Q: The target is ribonuclease H from leotiomyceta, possibly a single domain of it.

Target sequence: MRLLLSRWSPGAPGAPGAPRAPGPPALKEIIRRFDPLCSTLHGRVPEGELVVYNPLKKISQLQLKNPRTGEIELDKLTVVVSIDGACRGNGTPSARAAWGVYFGPYNASGVLESTLPQTSTRAEIEALSQALHIIRRDLAEDLTMQQFRIRTDSDFLVKAVSEWIEGWIARERRNARGRPIEHYQVLKNIHERIDDMTYGDDGGMDFKFWHVPRERNQEADALANQALSGFVP

Starting minibinder: MGEKFLMRYIIAFLMQNGIDVDEPLSESVGRAIISSIREKEGASSSDIKTLRRLLRQEFGVEFSDSDDDDDDD

The predicted pose of the binder on its target:
Amino acid sequence: MRLLLSRWSPGAPGAPGAPRAPGPPALKEIIRRFDPLCSTLHGRVPEGELVVYNPLKKISQLQLKNPRTGEIELDKLTVVVSIDGACRGNGTPSARAAWGVYFGPYNASGVLESTLPQTSTRAEIEALSQALHIIRRDLAEDLTMQQFRIRTDSDFLVKAVSEWIEGWIARERRNARGRPIEHYQVLKNIHERIDDMTYGDDGGMDFKFWHVPRERNQEADALANQALSGFVP
Amino acid sequence: MGEKFLMRYIIAFLMQNGIDVDEPLSESVGRAIISSIREKEGASSSDIKTLRRLLRQEFGVEFSDSDDDDDDD
């Protein structure tokens, strides 16, 4: 039996969260897709004001529109991370691939190890793997940094990690048509790392994937291409 | 659930509901957090015990357990 007040509102201290309908258990929220236009808090923020740099924390964050005041303000729990892969000579024996991860002035990039498939798809997967590593290593100790919105222009990556991966695991590495999944093991590993960071003992982080057009992912793209050129600014 | 998970949950609840932490949190806010995590995460009795300790130690909640027997688990 629960004792809940029937109403909650932002900025109402001492009011239990009774106005919030009970959500499904966290396990039922396996869907990892973020669309800001569908967000109650973020969808009313003008596009040019949605992502901002926080110079105190040196990360990019979302802004929200406060439902009580109508004011646009920083969504302090969020971290916006942009990822991209690049591959020169894709589909040829001389292909070389790289990855980029952009948080703002803090960023990272690198070339794919030569033993990995040198493809644009594998590079995009690698960018995500590297982003999760950096988040765990450098950001997770700040307990307010908990809602990670991973921006990518890869429709495949978003669908793989937000929609398809659990079905692939249930079918033991095969898609719905019974064919093997390319990159299955690395995608399974990524899925398990996200689950651990979400539901594990030191978890409580929330990862959602935000598909954006290529022209809105230029910083991560530039980092990946710079790694291929050997140019360091 | 480990302590960092529970701390993140408390912080998210407070910020998403616009609750100021400049003063100790009220018992009603503390109980709302407990009720919320039971519903959304399926918290165990051990998780709730840890959560109550964190709410007391880090946020100043004072639970009146003997007077709140109608708060059945």

All structures and binding outcomes here are predictions from modeled complexes, not measurements.

Is predicted binding preserved, improved, or reduced following the binder changes F5→M and F13→G?

A: Preserved. F5, in the binder's first helix, rests against the target's loop glycines G203 and G204. Methionine, also nonpolar, touches G203 and Y199 in a shifted pose, so a ring seems unnecessary. Position 13 has no steady contact either way. The starting design remains the baseline.

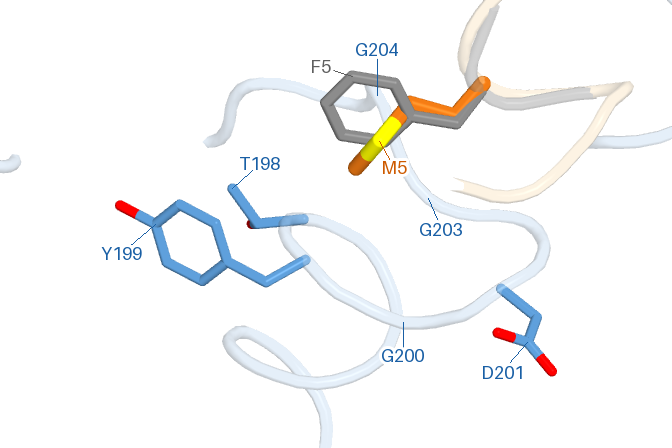
F5→M near target Y199, G203 and G204, with the old side chain gray, the new one orange and target residues blue. Throughout, dashed lines are the polar contacts of just the one model drawn; a bond that most other predictions lack is treated as absent in the text.

Q: What is the predicted net effect of F5→S, R8→F and E39→P?

A: A large loss, with no reliable placement of the binder. In the baseline, first-helix R8 hydrogen-bonds to the backbone of target A140, D202 and G203 and lies against L143, Q146, G204 and M205. Phenylalanine cannot donate those bonds. Serine also shrinks position 5, and proline may disturb the second helix, so the cause is uncertain.

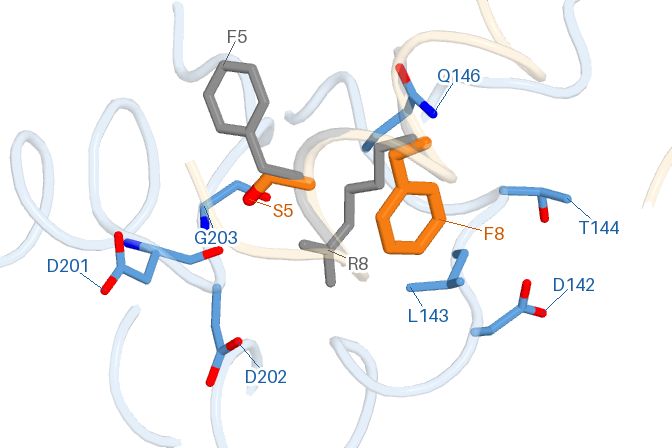
R8→F and F5→S overlaid on the baseline pose, near target L143, Q146, D202 and G203.

Q: What outcome is expected from E3→L and R8→A?

A: Likely far weaker binding than the baseline, with no dependable pose. Binder E3 only grazes target D201, so the likelier cause is alanine's lack of arginine's reach and hydrogen-bonding tip.

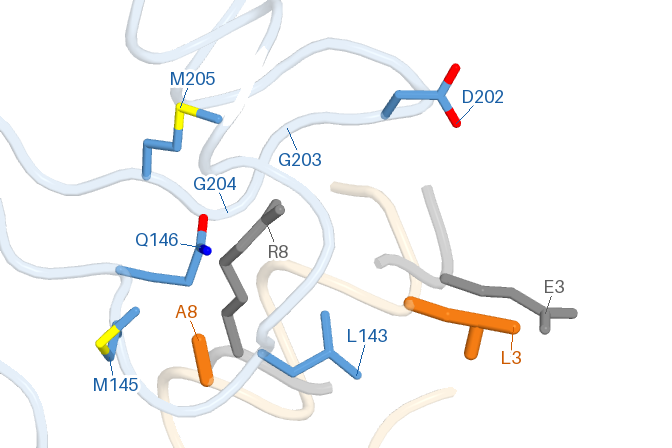
R8→A and E3→L, with target L143, Q146 and D202 through M205.

Q: Do R8→H and E41→Y preserve, improve, or reduce predicted binding?

A: They reduce it sharply, leaving the pose uncertain. Binder E41, in a loop, has no steady target contact. Histidine can form hydrogen bonds, but is shorter than arginine and usually neutral, so it probably cannot engage the same backbone oxygens.

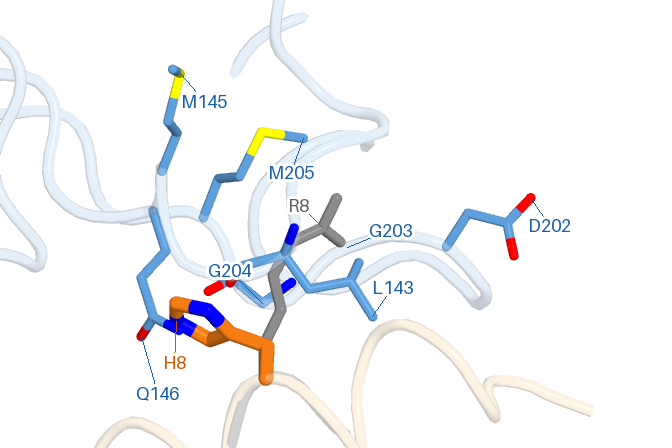
R8→H overlaid on the baseline pose, near target L143, Q146 and G203.

Q: What net effect is computed for R8→H with S26→P and S28→R?

A: A large loss, again without a trustworthy pose. Neither binder serine steadily touches the target. Histidine now fares badly with different companions, which points toward position 8.

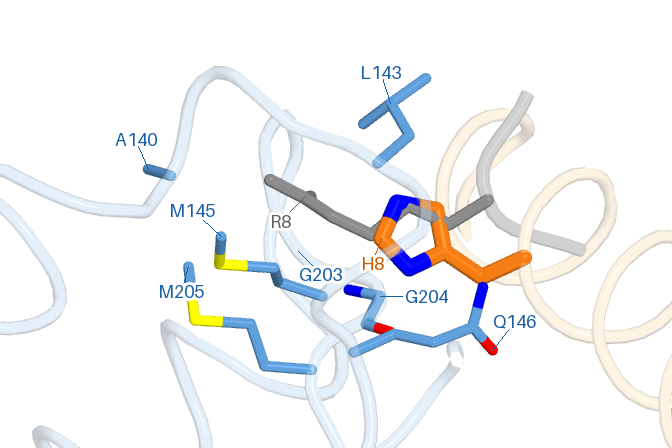
R8→H among target A140, L143, Q146 and G203.

Q: How should R8→L, N17→H and D72→Y compare with the baseline?

A: Likely severely impaired, with no convincing complex. Binder N17 and D72 have no lasting contacts to lose. Leucine offers nonpolar surface but nothing for the target's backbone oxygens, suggesting that packing alone is insufficient.

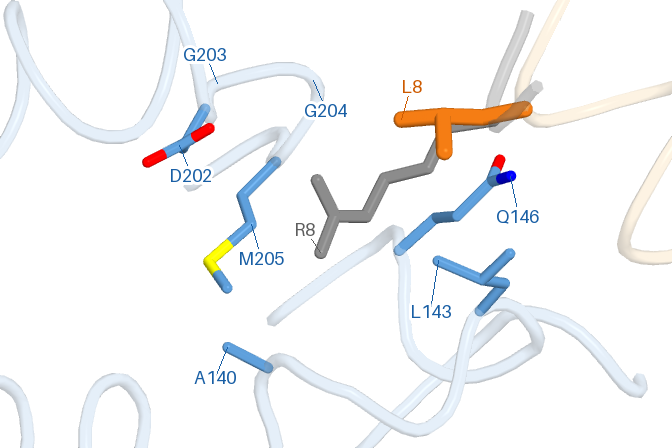
R8→L among target A140, L143, Q146 and D202.

Q: Is modeled binding preserved, improved, or reduced after A12→G and Q16→R?

A: Improved. Further along the first helix, Q16 only leans on target L77. Arginine keeps that contact, reaches L41, forms a salt bridge with D75 and hydrogen-bonds to Q147. Its length and positive charge plausibly suit this mix of leucines and an acid. The pose shifts, and binder M15 gains target K76. Position 12 just brushes L77 and Q146 before and after, though its contribution cannot be separated. This variant becomes the baseline.

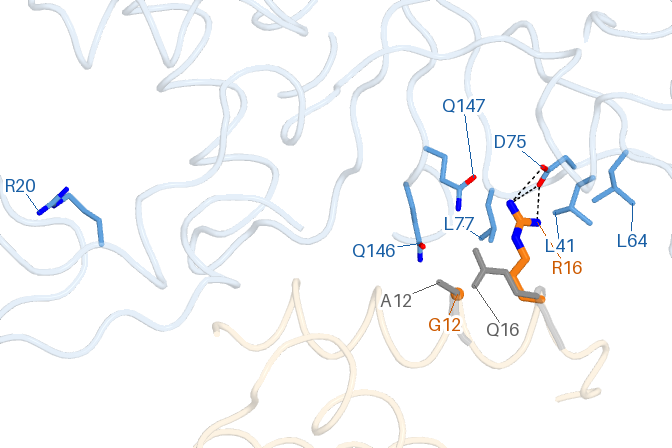
Q16→R and A12→G, with target L41, D75, L77 and Q147.

Q: What is the predicted net effect of F5→Y and V21→I?

A: Essentially none, so the baseline stays. Tyrosine keeps a flat ring against target G203 and G204 and adds Y199 without evident benefit. Binder loop position 21 makes no steady contact with either side chain.

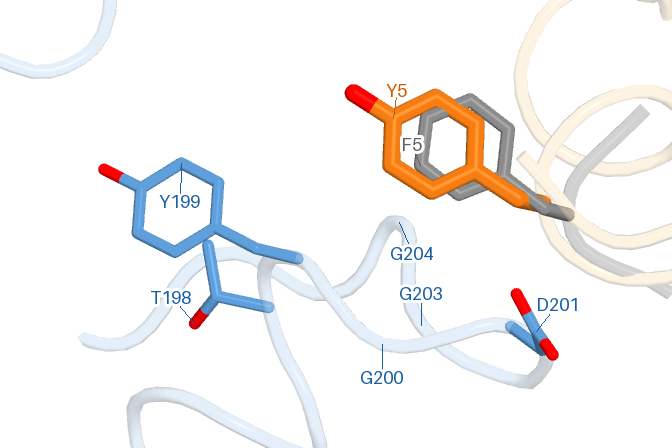
F5→Y beside target Y199, G203 and G204.

Q: What is the expected outcome of F5→M and I11→L?

A: Likely comparable to the baseline, which is retained. Methionine covers the same target glycines as phenylalanine. In the first helix, I11 touches target L143 and T144, whereas leucine keeps only L143. Binder M15 also loses K76, so these contacts with T144 and K76 appear dispensable.

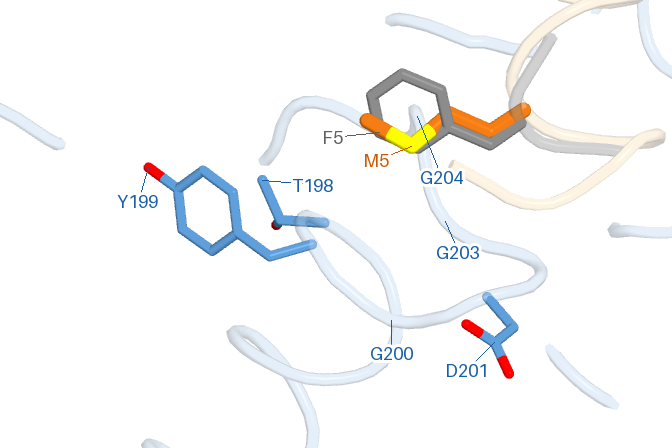
F5→M beside target G203 and G204.

Q: Do R8→V, I11→L and G12→F preserve, improve, or reduce predicted binding?

A: They reduce it. Valine still touches target L143, Q146 and G204 but loses arginine's hydrogen bonds, while F12 settles against L77. The pose moves: binder G2 loses its backbone bond to target D201, and binder K4 trades a salt bridge with E141 for a bond to D202's backbone. Since I11→L was tolerated earlier, positions 8 and 12 are the stronger suspects.

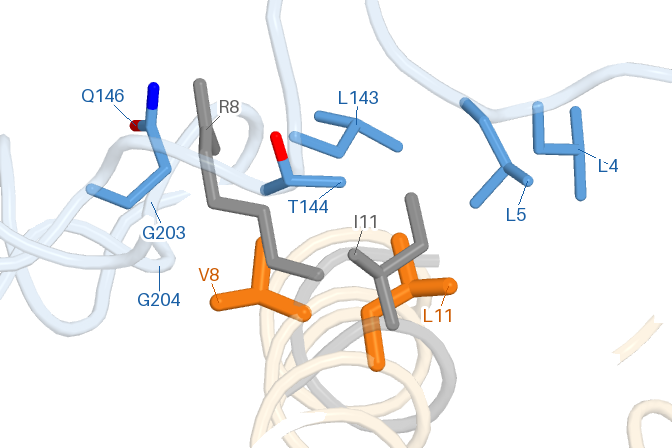
R8→V and I11→L, with target L143, T144, Q146 and G204.

Q: What net effect is computed for R8→L and R16→N?

A: A large loss, with no credible pose. Both arginines go at once. Leucine cannot bond to the target's loop backbone, and asparagine is too short and uncharged to reproduce the salt bridge with target D75.

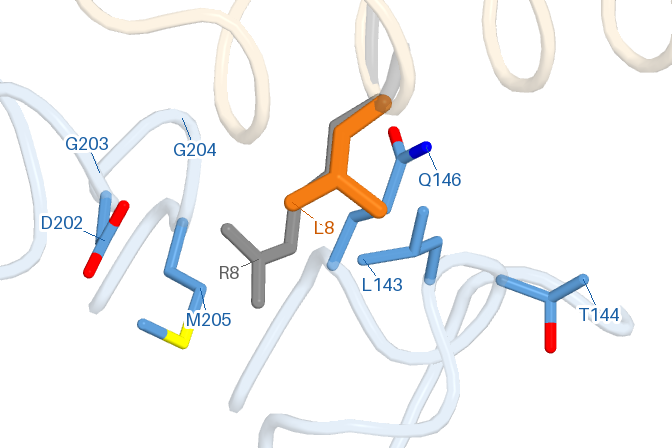
R8→L overlaid on the baseline pose, near target L143, Q146 and D202.

Q: What should be expected from F5→H and M15→H?

A: Likely comparable binding, so neither is kept. In a shifted pose, H5 lies against target G203 and G204 as phenylalanine does. First-helix H15 retains methionine's contacts with target K76 and L77 but not T144. Both sites seem to accept a moderately polar ring.

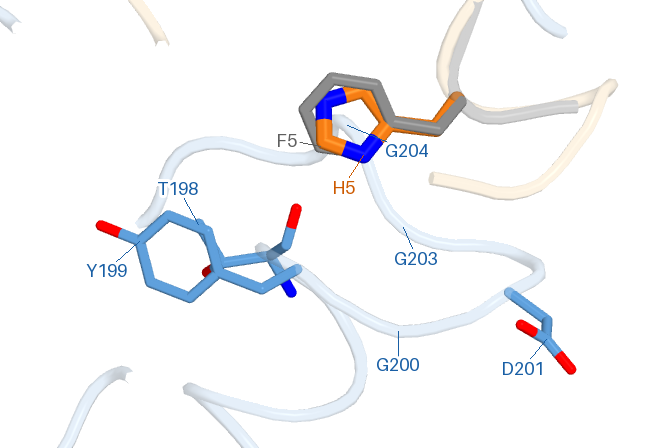
F5→H near target G203 and G204, with the old binder overlaid on the new pose.

Q: Is predicted binding preserved, improved, or reduced following M15→L, K40→V and E41→P?

A: Improved, making this the new baseline. L15 keeps only target L77, giving up K76 and T144. In the binder loop, K40 has no steady contact and E41 merely skims target M1, but V40 and P41 both sit against target W8 as the pose shifts. Binder F5 now touches W8 too. Nonpolar residues gathering around the tryptophan could explain the gain, though no change is isolated.

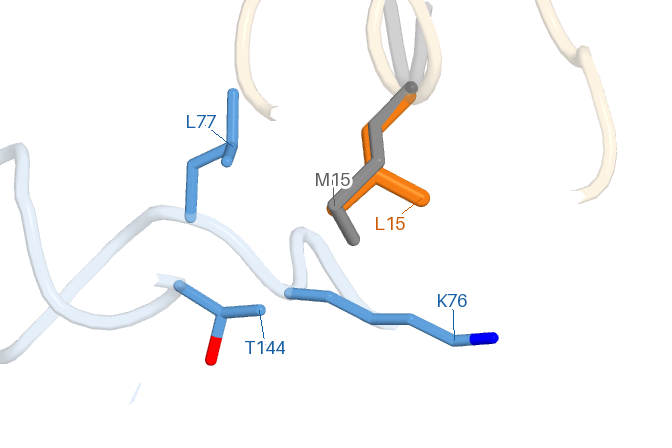
M15→L beside target K76, L77 and T144.

Q: What is the predicted net effect of F5→Q, R8→M and V40→I?

A: A large loss. M8 retains some packing and the main-chain bond to target Q146, but not arginine's side-chain hydrogen bonds. Q5 bonds to the backbone of target Y199 and G200, yet neither it nor I40 holds W8. In the altered pose, binder G2, K4 and M7 lose their contacts with D201, E141 and L143, respectively. These losses probably add up.

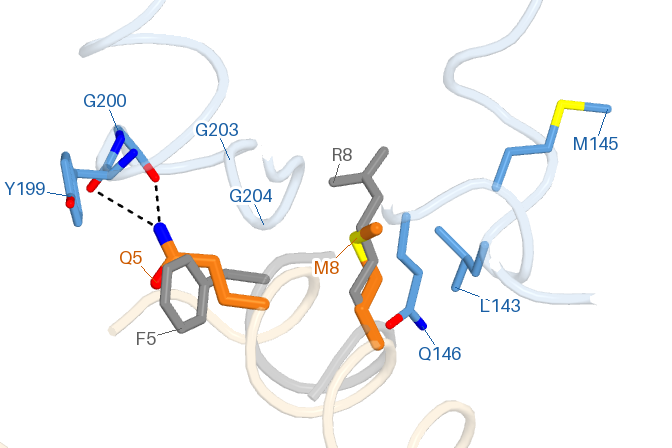
R8→M and F5→Q, with target L143, Q146, Y199 and G200.

Q: What outcome is expected from K4→S, M7→R and I11→E?

A: Likely far weaker binding, with no reliable pose. In the baseline, these first-helix residues all pack around target L143, and K4 also pairs with E141. Losing that salt bridge and placing charges against a leucine could each hurt, even with R8 intact.

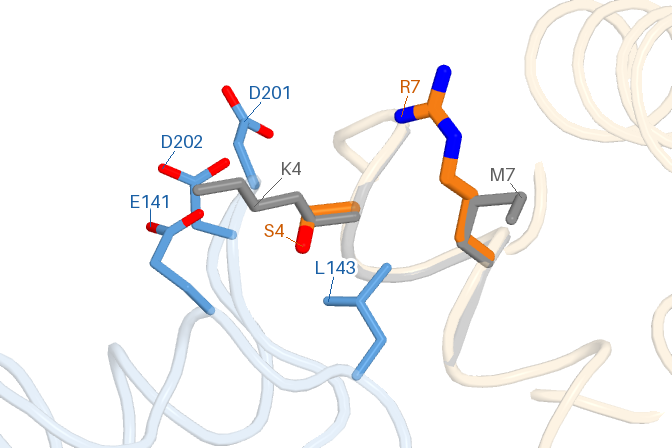
K4→S and M7→R overlaid on the baseline pose, near target E141, L143 and D202.

Q: Do R16→T and N17→V preserve, improve, or reduce modeled binding?

A: They reduce it. Threonine loses arginine's contacts with target L41, D75, L77 and Q147, touching L4 instead as the pose shifts. Binder N17 only grazes target G17, while valine meets target M1 and L5. This new nonpolar contact apparently cannot replace the arginine's interactions.

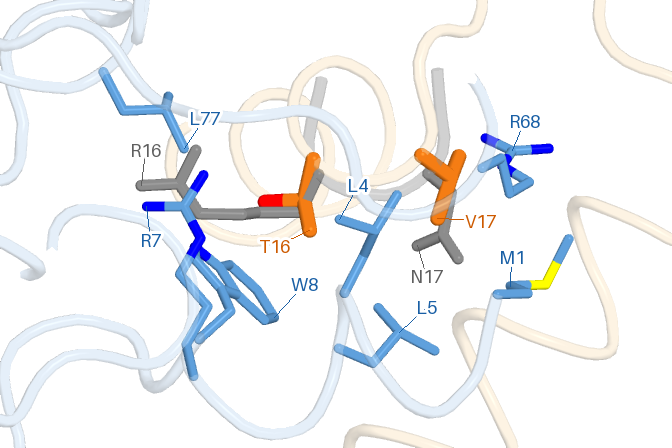
R16→T and N17→V, with target M1, L4, L5 and L77.

Q: What net effect is computed for G2→S, F5→R and V40→K?

A: A large loss. S2 still bonds to the backbone of target D201, and R5 bonds to that of Y199 in a shifted pose. However, positions 5 and 40 both lose target W8. Putting charges in this nonpolar cluster is a plausible cause, though the serine may contribute.

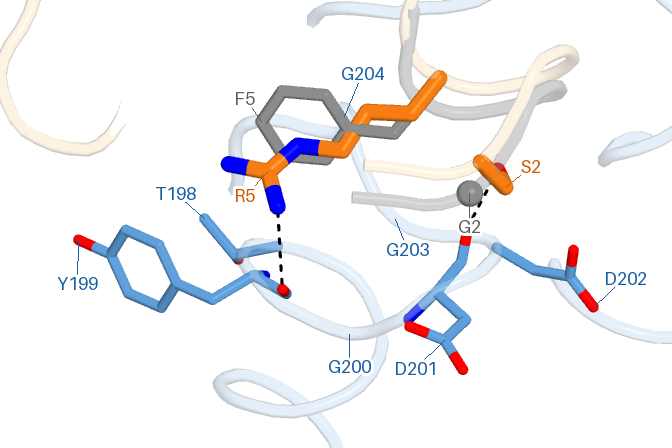
F5→R and G2→S, with target Y199, D201 and G203.

Q: Which design comes out best overall?

A: The one carrying A12→G, M15→L, Q16→R, K40→V and E41→P. It has a confidently modeled interface and is predicted to bind far better than the start.

Final sequence: MGEKFLMRYIIGFLLRNGIDVDEPLSESVGRAIISSIREVPGASSSDIKTLRRLLRQEFGVEFSDSDDDDDDD

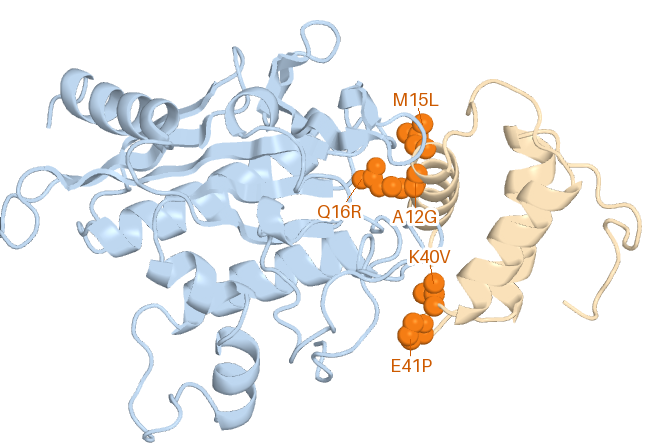
The final complex, with the target pale blue, the binder pale orange and side chains that differ from the start as orange spheres.

Q: What does this target want from a binder?

A: The predictions favor arginine at binder position 8, bonding to the backbone of target A140, D202 and G203. Every variant replacing it fares worse, although each includes other changes. They also favor arginine at 16, reaching target D75 and Q147 alongside L41 and L77.

Around these, the best design uses binder G2 against target D201, a positive K4 for E141, nonpolar M7 and I11 for L143, and L15 for L77. Binder position 5 accepts phenylalanine, tyrosine, methionine or histidine over the target's glycines, though those alternatives precede its contact with W8. Compact nonpolar residues at 40 and 41 appear to suit that tryptophan.

The predictions argue against replacing either arginine, putting charges into the packing around target L143 or W8, and trading that packing for new hydrogen bonds.